Side-chain swaps in a minibinder against an AbiEi antitoxin domain protein

The target was the AbiEi antitoxin C-terminal domain-containing protein from the Patescibacteria group.

Target sequence: MDKIRNYLKWDYFEEIILEKGFIYFNLYDLERLFPPYDKALKKFLTRKVKEGKLIRLKKNLYCLKRKIPSDYLIANLLYQPSYLSLEFALSYYSIIPETVYSITSVTSKPTREYVVEGKVFSYQTIKKRAFCGYLPRQTDGKTFLIATAEKTLADYLYFVSLGKKSLNDRTDWSKVDRKKVKTYLLDDFQLNPLTVKKLIP

Starting binder sequence: DEERNREMYRVIVRFYRKFLAHVKKHGGRKTWQDEHLARLTIRVARTFLRQTRHSKDPETLANRKFLRKVIRILKRYLRRN

In silico complex, binder last:
Amino acid sequence: MDKIRNYLKWDYFEEIILEKGFIYFNLYDLERLFPPYDKALKKFLTRKVKEGKLIRLKKNLYCLKRKIPSDYLIANLLYQPSYLSLEFALSYYSIIPETVYSITSVTSKPTREYVVEGKVFSYQTIKKRAFCGYLPRQTDGKTFLIATAEKTLADYLYFVSLGKKSLNDRTDWSKVDRKKVKTYLLDDFQLNPLTVKKLIP
Amino acid sequence: DEERNREMYRVIVRFYRKFLAHVKKHGGRKTWQDEHLARLTIRVARTFLRQTRHSKDPETLANRKFLRKVIRILKRYLRRN
């Protein structure tokens, strides 16, 4: 009877993951999906990551190499609480014309950077009071969090006020309600009114 | 985990090489995009230094030394008028 017991085969594993619609999963998910194999799962995961069939997004979070989640979703998964903002979201809304080099988010937790599959996911700290002004959007049937256009620019200008980022002379102010941007900076970020006057033309 | 650190190092070097090429192409003139890349490269390099601060691996020690130099160069660029 023990001689007949088979190893967890990749094709079977992949079939079940796809059938159940898991875009990402952890060990707890897999223990429920593959109860006969629970003791072998850690080694299986390590092996399949090494073989390039799985990607480990972070400790205890995986996806199939053939079905990598979108960068928007990965950004929200790697470090929580967070929402997409700053340079990446400025580009997303066409508020700036430049290509950006990272997937940028803000968080109420300490600053962090992750490299996943050659891409940089960056998280910069804002005050808990200013951790607002984001909404859900959809990609590939899944929800990610991103700042509104106004809050994206407010978040960015906050870091300009700290000397940590530079004003972009090609900012398209027609894409935002300037009053809303100003309100975020004055009320949520509690910046000095003279400072805010200099940031908003 | 040394393999994850090696991936991070490779990304930093790639960004630094791209920065050098862009600055050369622009004749040294500062652009918003190059400043963004410089700041990003510094941040990821600092993350590497923090994550490898206890390493005794000779390759990692050499990489740390090089990245401290990269950070100095990029900070000098950002301070230019």

All structures and outcomes described here were computed, and none was confirmed by experiment.

Design 1. The binder received K to R at position 18 and R to E at position 39. K18 had rested on target Y101, while R39 had engaged target K164, K165 and S166. The pair was predicted to bind worse than the starting incumbent. R18 still met Y101, but E39 lost the arginine's contacts and sat near target E87. Repulsion plausibly contributed, although neither swap was tested alone.

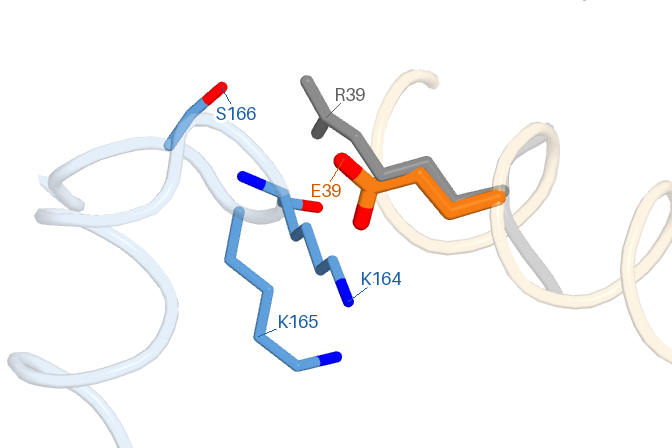
R to E at binder position 39 beside target K164, K165 and S166, with the old side chain gray, the new one orange and target residues blue. The close-ups each come from a single predicted structure, whose polar contacts are dashed; some don't hold up in repeat predictions, and the text doesn't count them.

Design 2. W to N at position 32 replaced a ring that lay against target E87, I96, E98 and N168 and hydrogen-bonded to Y156 and the S166 backbone. Predicted binding was far worse. N32 made only a hydrogen bond to the backbone of target L167, probably being too small to cover this patch.

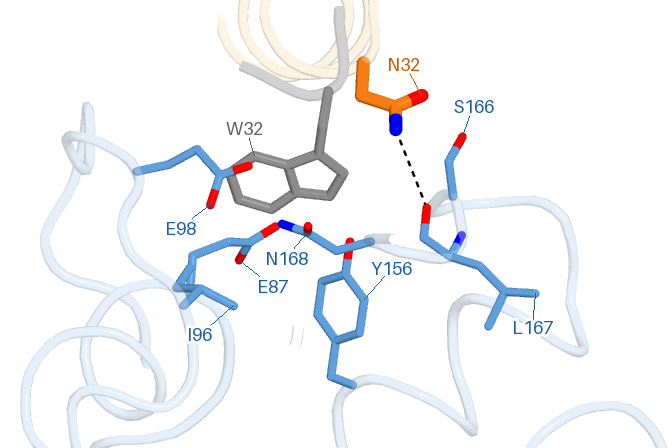
W to N at binder position 32, among target E87, I96, E98, Y156 and S166.

Design 3. D to A at position 1 removed the acid that formed a salt bridge with target R56. This design was predicted to bind far worse. A1 found no lasting partner, and the binder adopted a different pose. The aspartate may have helped orient this particular sequence.

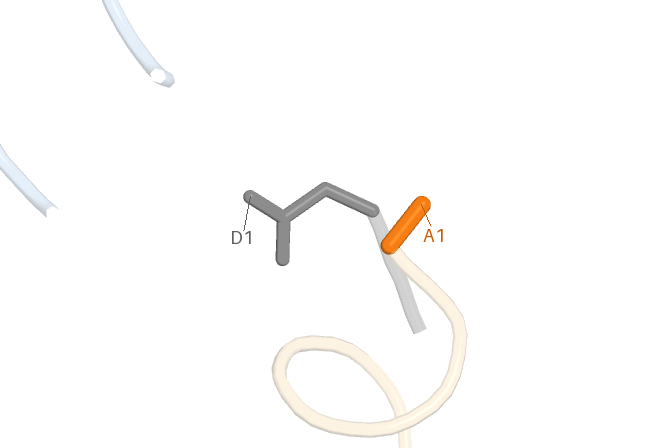
D to A at binder position 1, with the old binder laid onto the new pose and no target residue near enough to draw.

Design 4. F to L at position 15 accompanied H to E at position 36. F15 had touched target V120, and H36 had touched target E87 and Y101. The combination was predicted to bind far worse. L15 only grazed Y101 and V120, while E36 put a negative charge near E87. Either change, or their coupling, could have been responsible.

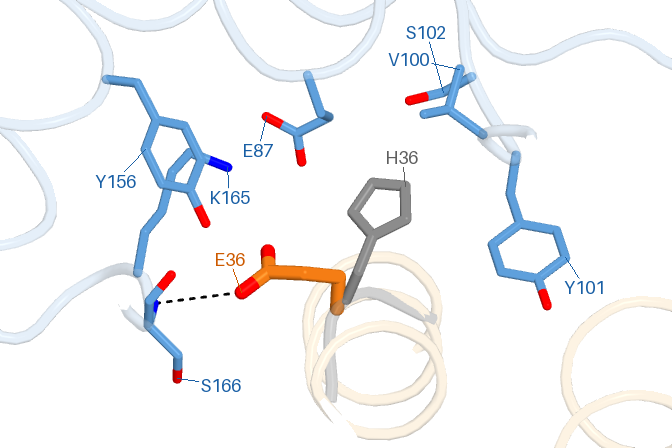
H to E at binder position 36, with target E87, V100, Y101, S102 and Y156.

Design 5. H to E at position 36 was made alone, again replacing the ring beside target E87 and Y101. Predicted binding was about the same as the incumbent's. E36 lay against E87 despite their like charges, so this swap alone did not account for the loss in design 4.

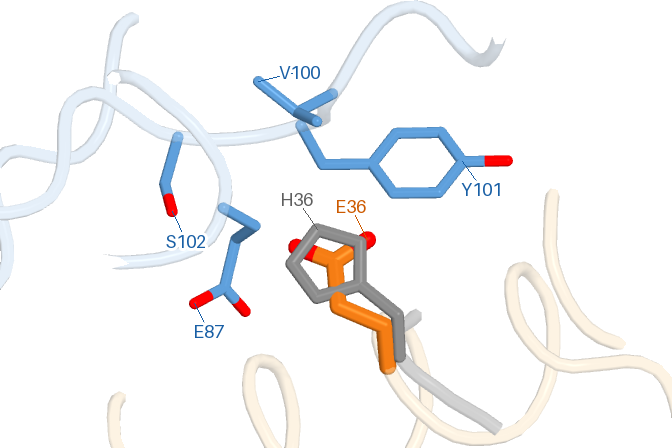
H to E at binder position 36, beside target E87, V100, Y101 and S102.

Design 6. W to N at position 32 was paired with Q to Y at position 33. W32 had covered the patch around target Y156, and Q33 had contacted target E98, Y101 and the T99 backbone. The design was predicted to bind far worse. It could not be placed reliably on the target, so no new contacts could be assigned. Losing the tryptophan was probably sufficient, given design 2.

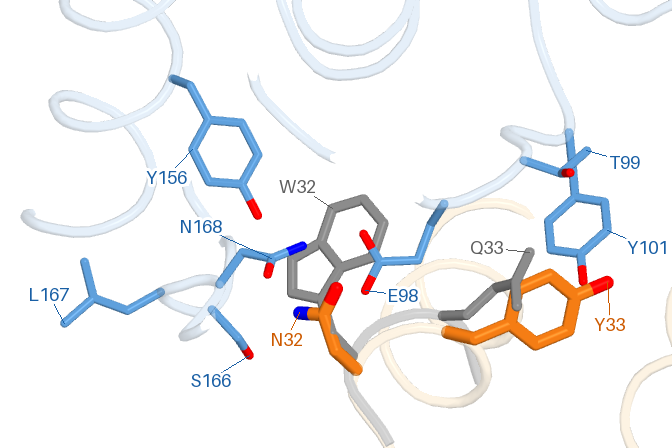
W to N at binder position 32 and Q to Y at position 33, laid onto the earlier pose near target E98, Y101, Y156 and S166.

Design 7. H to Y at position 36 enlarged the ring that met target E87 and Y101. Predicted binding was essentially unchanged, and the incumbent stayed. Y36 kept those partners, reached target V100 and hydrogen-bonded to S102 and the backbone of Y101 and S102. The new bonds may only have repaid the cost of removing water from these polar groups.

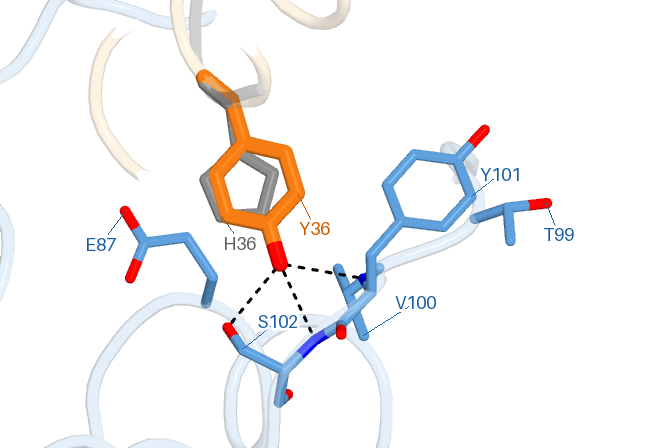
H to Y at binder position 36, beside target E87 and T99 through S102.

Design 8. R to K at position 14 came with W to K at position 32. R14 had hydrogen-bonded to the backbone of target G118, and W32 had spanned the patch including target I96 and Y156. The result was predicted to bind worse. K14 scarcely reached G118, while K32 met target S166 and the L167 backbone and formed a salt bridge with D169. That charge pair apparently could not offset the combined losses.

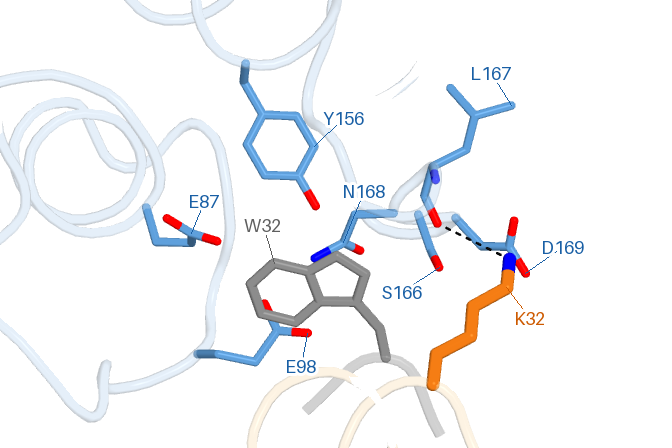
W to K at binder position 32, with target Y156, S166, L167 and D169.

Design 9. W to H at position 32 substituted a smaller ring for the one hydrogen-bonded to target Y156 and S166. Binding was predicted to be far worse. H32 preserved both bonds but lost contact with target E87, I96 and E98. This suggested that the tryptophan's broad surface mattered beyond its hydrogen bonding.

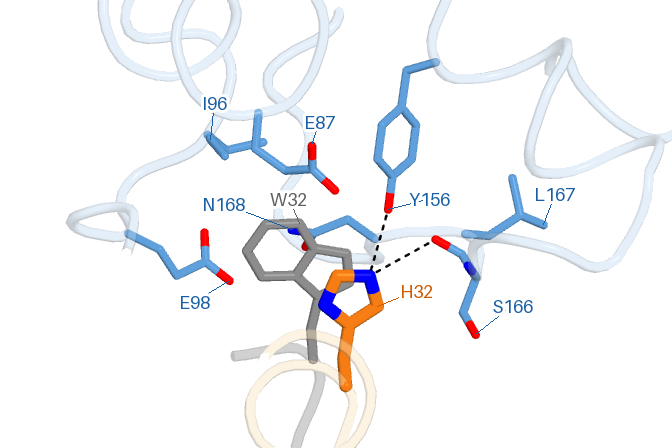
W to H at binder position 32, among target E87, I96, E98, Y156 and S166.

Design 10. H to N at position 36 exchanged the ring against target E87 and Y101 for a short amide. The variant was predicted to bind far worse. N36 hardly met E87, the pose shifted, and binder Q33 lost its hold on target T99 and Y101. Since glutamate and tyrosine were tolerated, reach seemed more important here than charge or aromaticity.

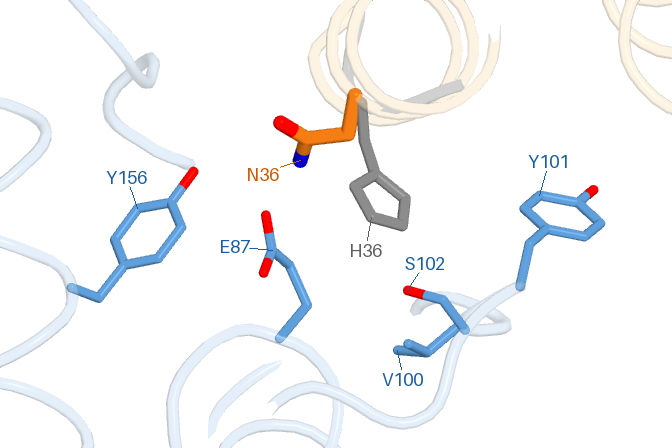
H to N at binder position 36, with target E87, V100, Y101, S102 and Y156.

Design 11. F to L at position 15, now alone, removed the ring resting on target V120. The design was predicted to bind better and became the incumbent. L15 only brushed the target, but binder H36 gained contact with target V100, and binder L40 with V120. The smaller side chain perhaps let the helices settle differently. The salt bridge from binder D1 to target R56 disappeared, so it was dispensable here. The loss in design 4 evidently required both swaps together.

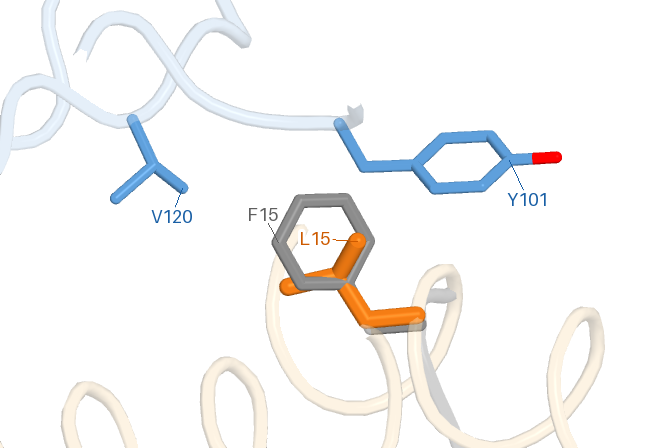
F to L at binder position 15, near target Y101 and V120.

Design 12. H to N at position 36 was repeated in the new incumbent, where H36 touched target E87 and V100 and hydrogen-bonded to the Y101 backbone. Again, predicted binding was far worse. N36 hydrogen-bonded to E87 but no longer met V100 or Y101, consistent with insufficient reach.

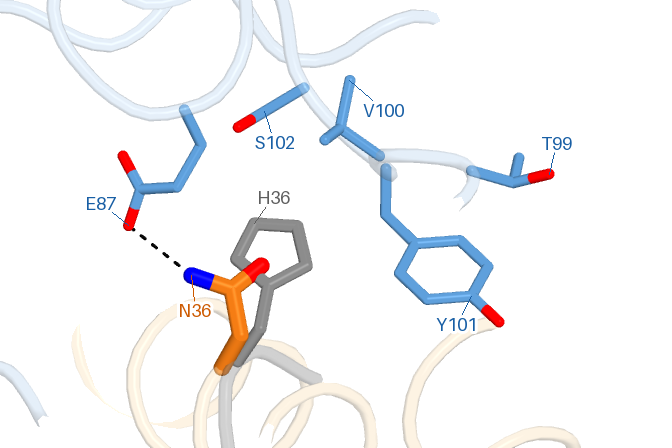
H to N at binder position 36, beside target E87, V100 and Y101.

Design 13. V to I at position 11 was combined with L to V at position 37. V11 had touched target V115 and G118, and L37 had leaned on target Y101. Predicted binding hardly changed, and neither swap was kept. The pose was different, however, with I11 against target P136, Q138 and T143 and V37 skimming target Y24. The result therefore said little about tolerance at the original site.

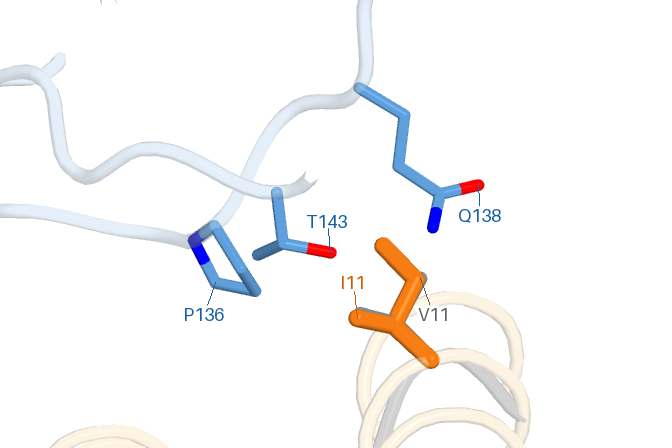
V to I at binder position 11 near target P136, Q138 and T143, with the old binder laid onto the new pose.

Design 14. M to R at position 8 introduced a charge where methionine lay on target V115. Predicted to bind better, this design became the incumbent. R8 also lay on V115, presumably through its hydrocarbon stem, and the contacts did not explain the gain.

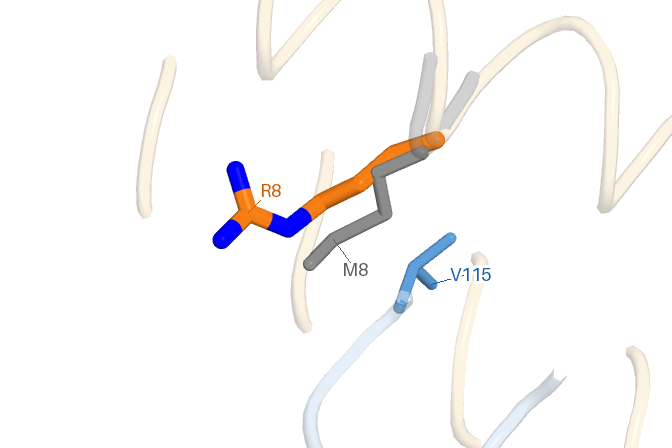
M to R at binder position 8, beside target V115.

Design 15. V to Y at position 11 put a large ring in place of the compact side chain against target V115 and G118. It was predicted to bind far worse. Y11 met target G118 and V120, while binder E7 lost its contact with V115 and its hydrogen bonds to the backbone of target E117 and G118. The added bulk probably pushed this part of the first helix away.

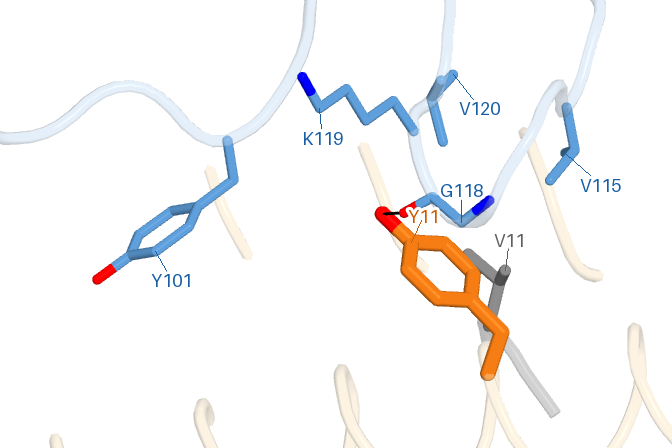
V to Y at binder position 11, with target V115, G118 and V120.

Design 16. E to A at position 35 joined R to K at position 43. In the incumbent, E35 had hydrogen-bonded to target S166, and R43 had touched target Q124. The prediction was for far worse binding. A35 had no stable contact, K43 hydrogen-bonded to target Q80 in a shifted pose, and binder H36 and R39 lost their bonds to the target backbone. One or both original residues probably helped position the second helix.

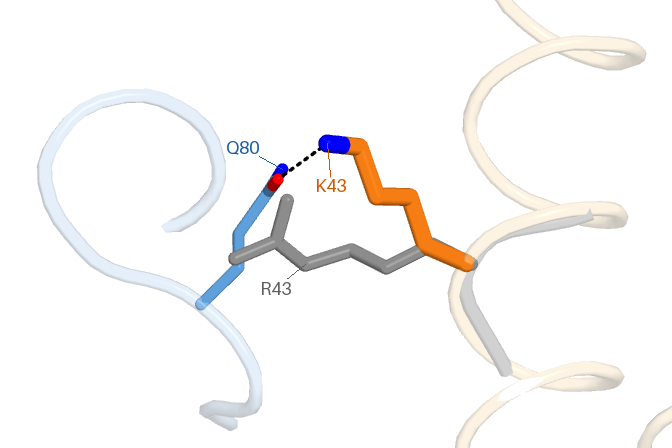
R to K at binder position 43 near target Q80, with the old binder laid onto the new pose.

Design 17. R to M at position 8 was made together with Q to T at position 33. R8 had rested on target V115, while Q33 had touched target E98 and hydrogen-bonded to Y101 and the T99 backbone. The pair was predicted to bind better and was kept. M8 still met V115, T33 only grazed E98 and Y101, and binder R4 gained a hydrogen bond to the backbone of target R56. Only T33 distinguished this sequence from the lower-ranked design 11, so that gain belonged to threonine, perhaps because a shorter side chain fitted more easily beside the target loop.

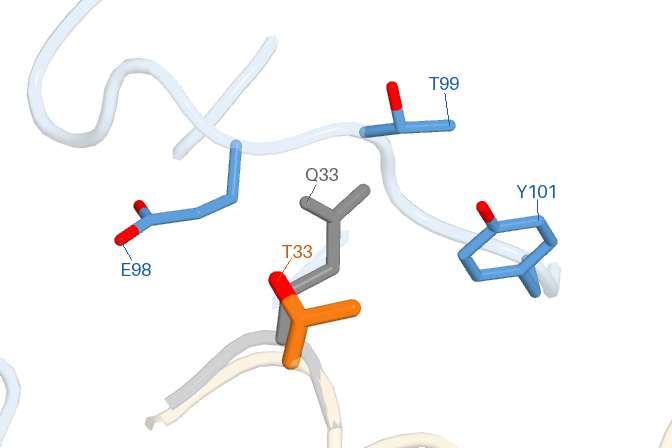
Q to T at binder position 33, beside target E98, T99 and Y101.

Design 17 was the best overall and was predicted to bind far better than the start. It carried F to L at position 15 and Q to T at position 33.

Final binder sequence: DEERNREMYRVIVRLYRKFLAHVKKHGGRKTWTDEHLARLTIRVARTFLRQTRHSKDPETLANRKFLRKVIRILKRYLRRN

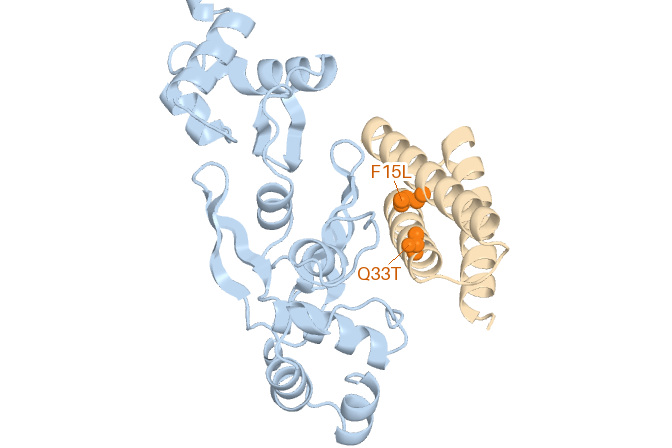
The final complex, with the target pale blue, the binder pale orange and the side chains that differ from the start as orange spheres.

The predictions favored a binder with tryptophan at position 32, covering target E87, I96 and E98 while hydrogen-bonding to Y156 and S166. Position 36 appeared to need sufficient reach: histidine served, and tyrosine or glutamate matched it in the starting sequence. Leucine at 15 and threonine at 33 were preferred to the larger originals, despite touching the target less.

Around these, the favored binder kept hydrophobic M8, V11, L37, L40 and V44 against target V115, Y101 and V120. Its E7 and R14 bonded to the target backbone around G118, its E35 and R39 to the target loop at S166, and its R43 and T47 to target E113, although most of these residues were not tested singly. The predictions argued against smaller residues at 32, asparagine at 36, glutamate at 36 together with leucine at 15, tyrosine at 11 and alanine at 1. On the evidence of paired swaps only, they also discouraged an acid at 39 and the joint replacement of E35 and R43.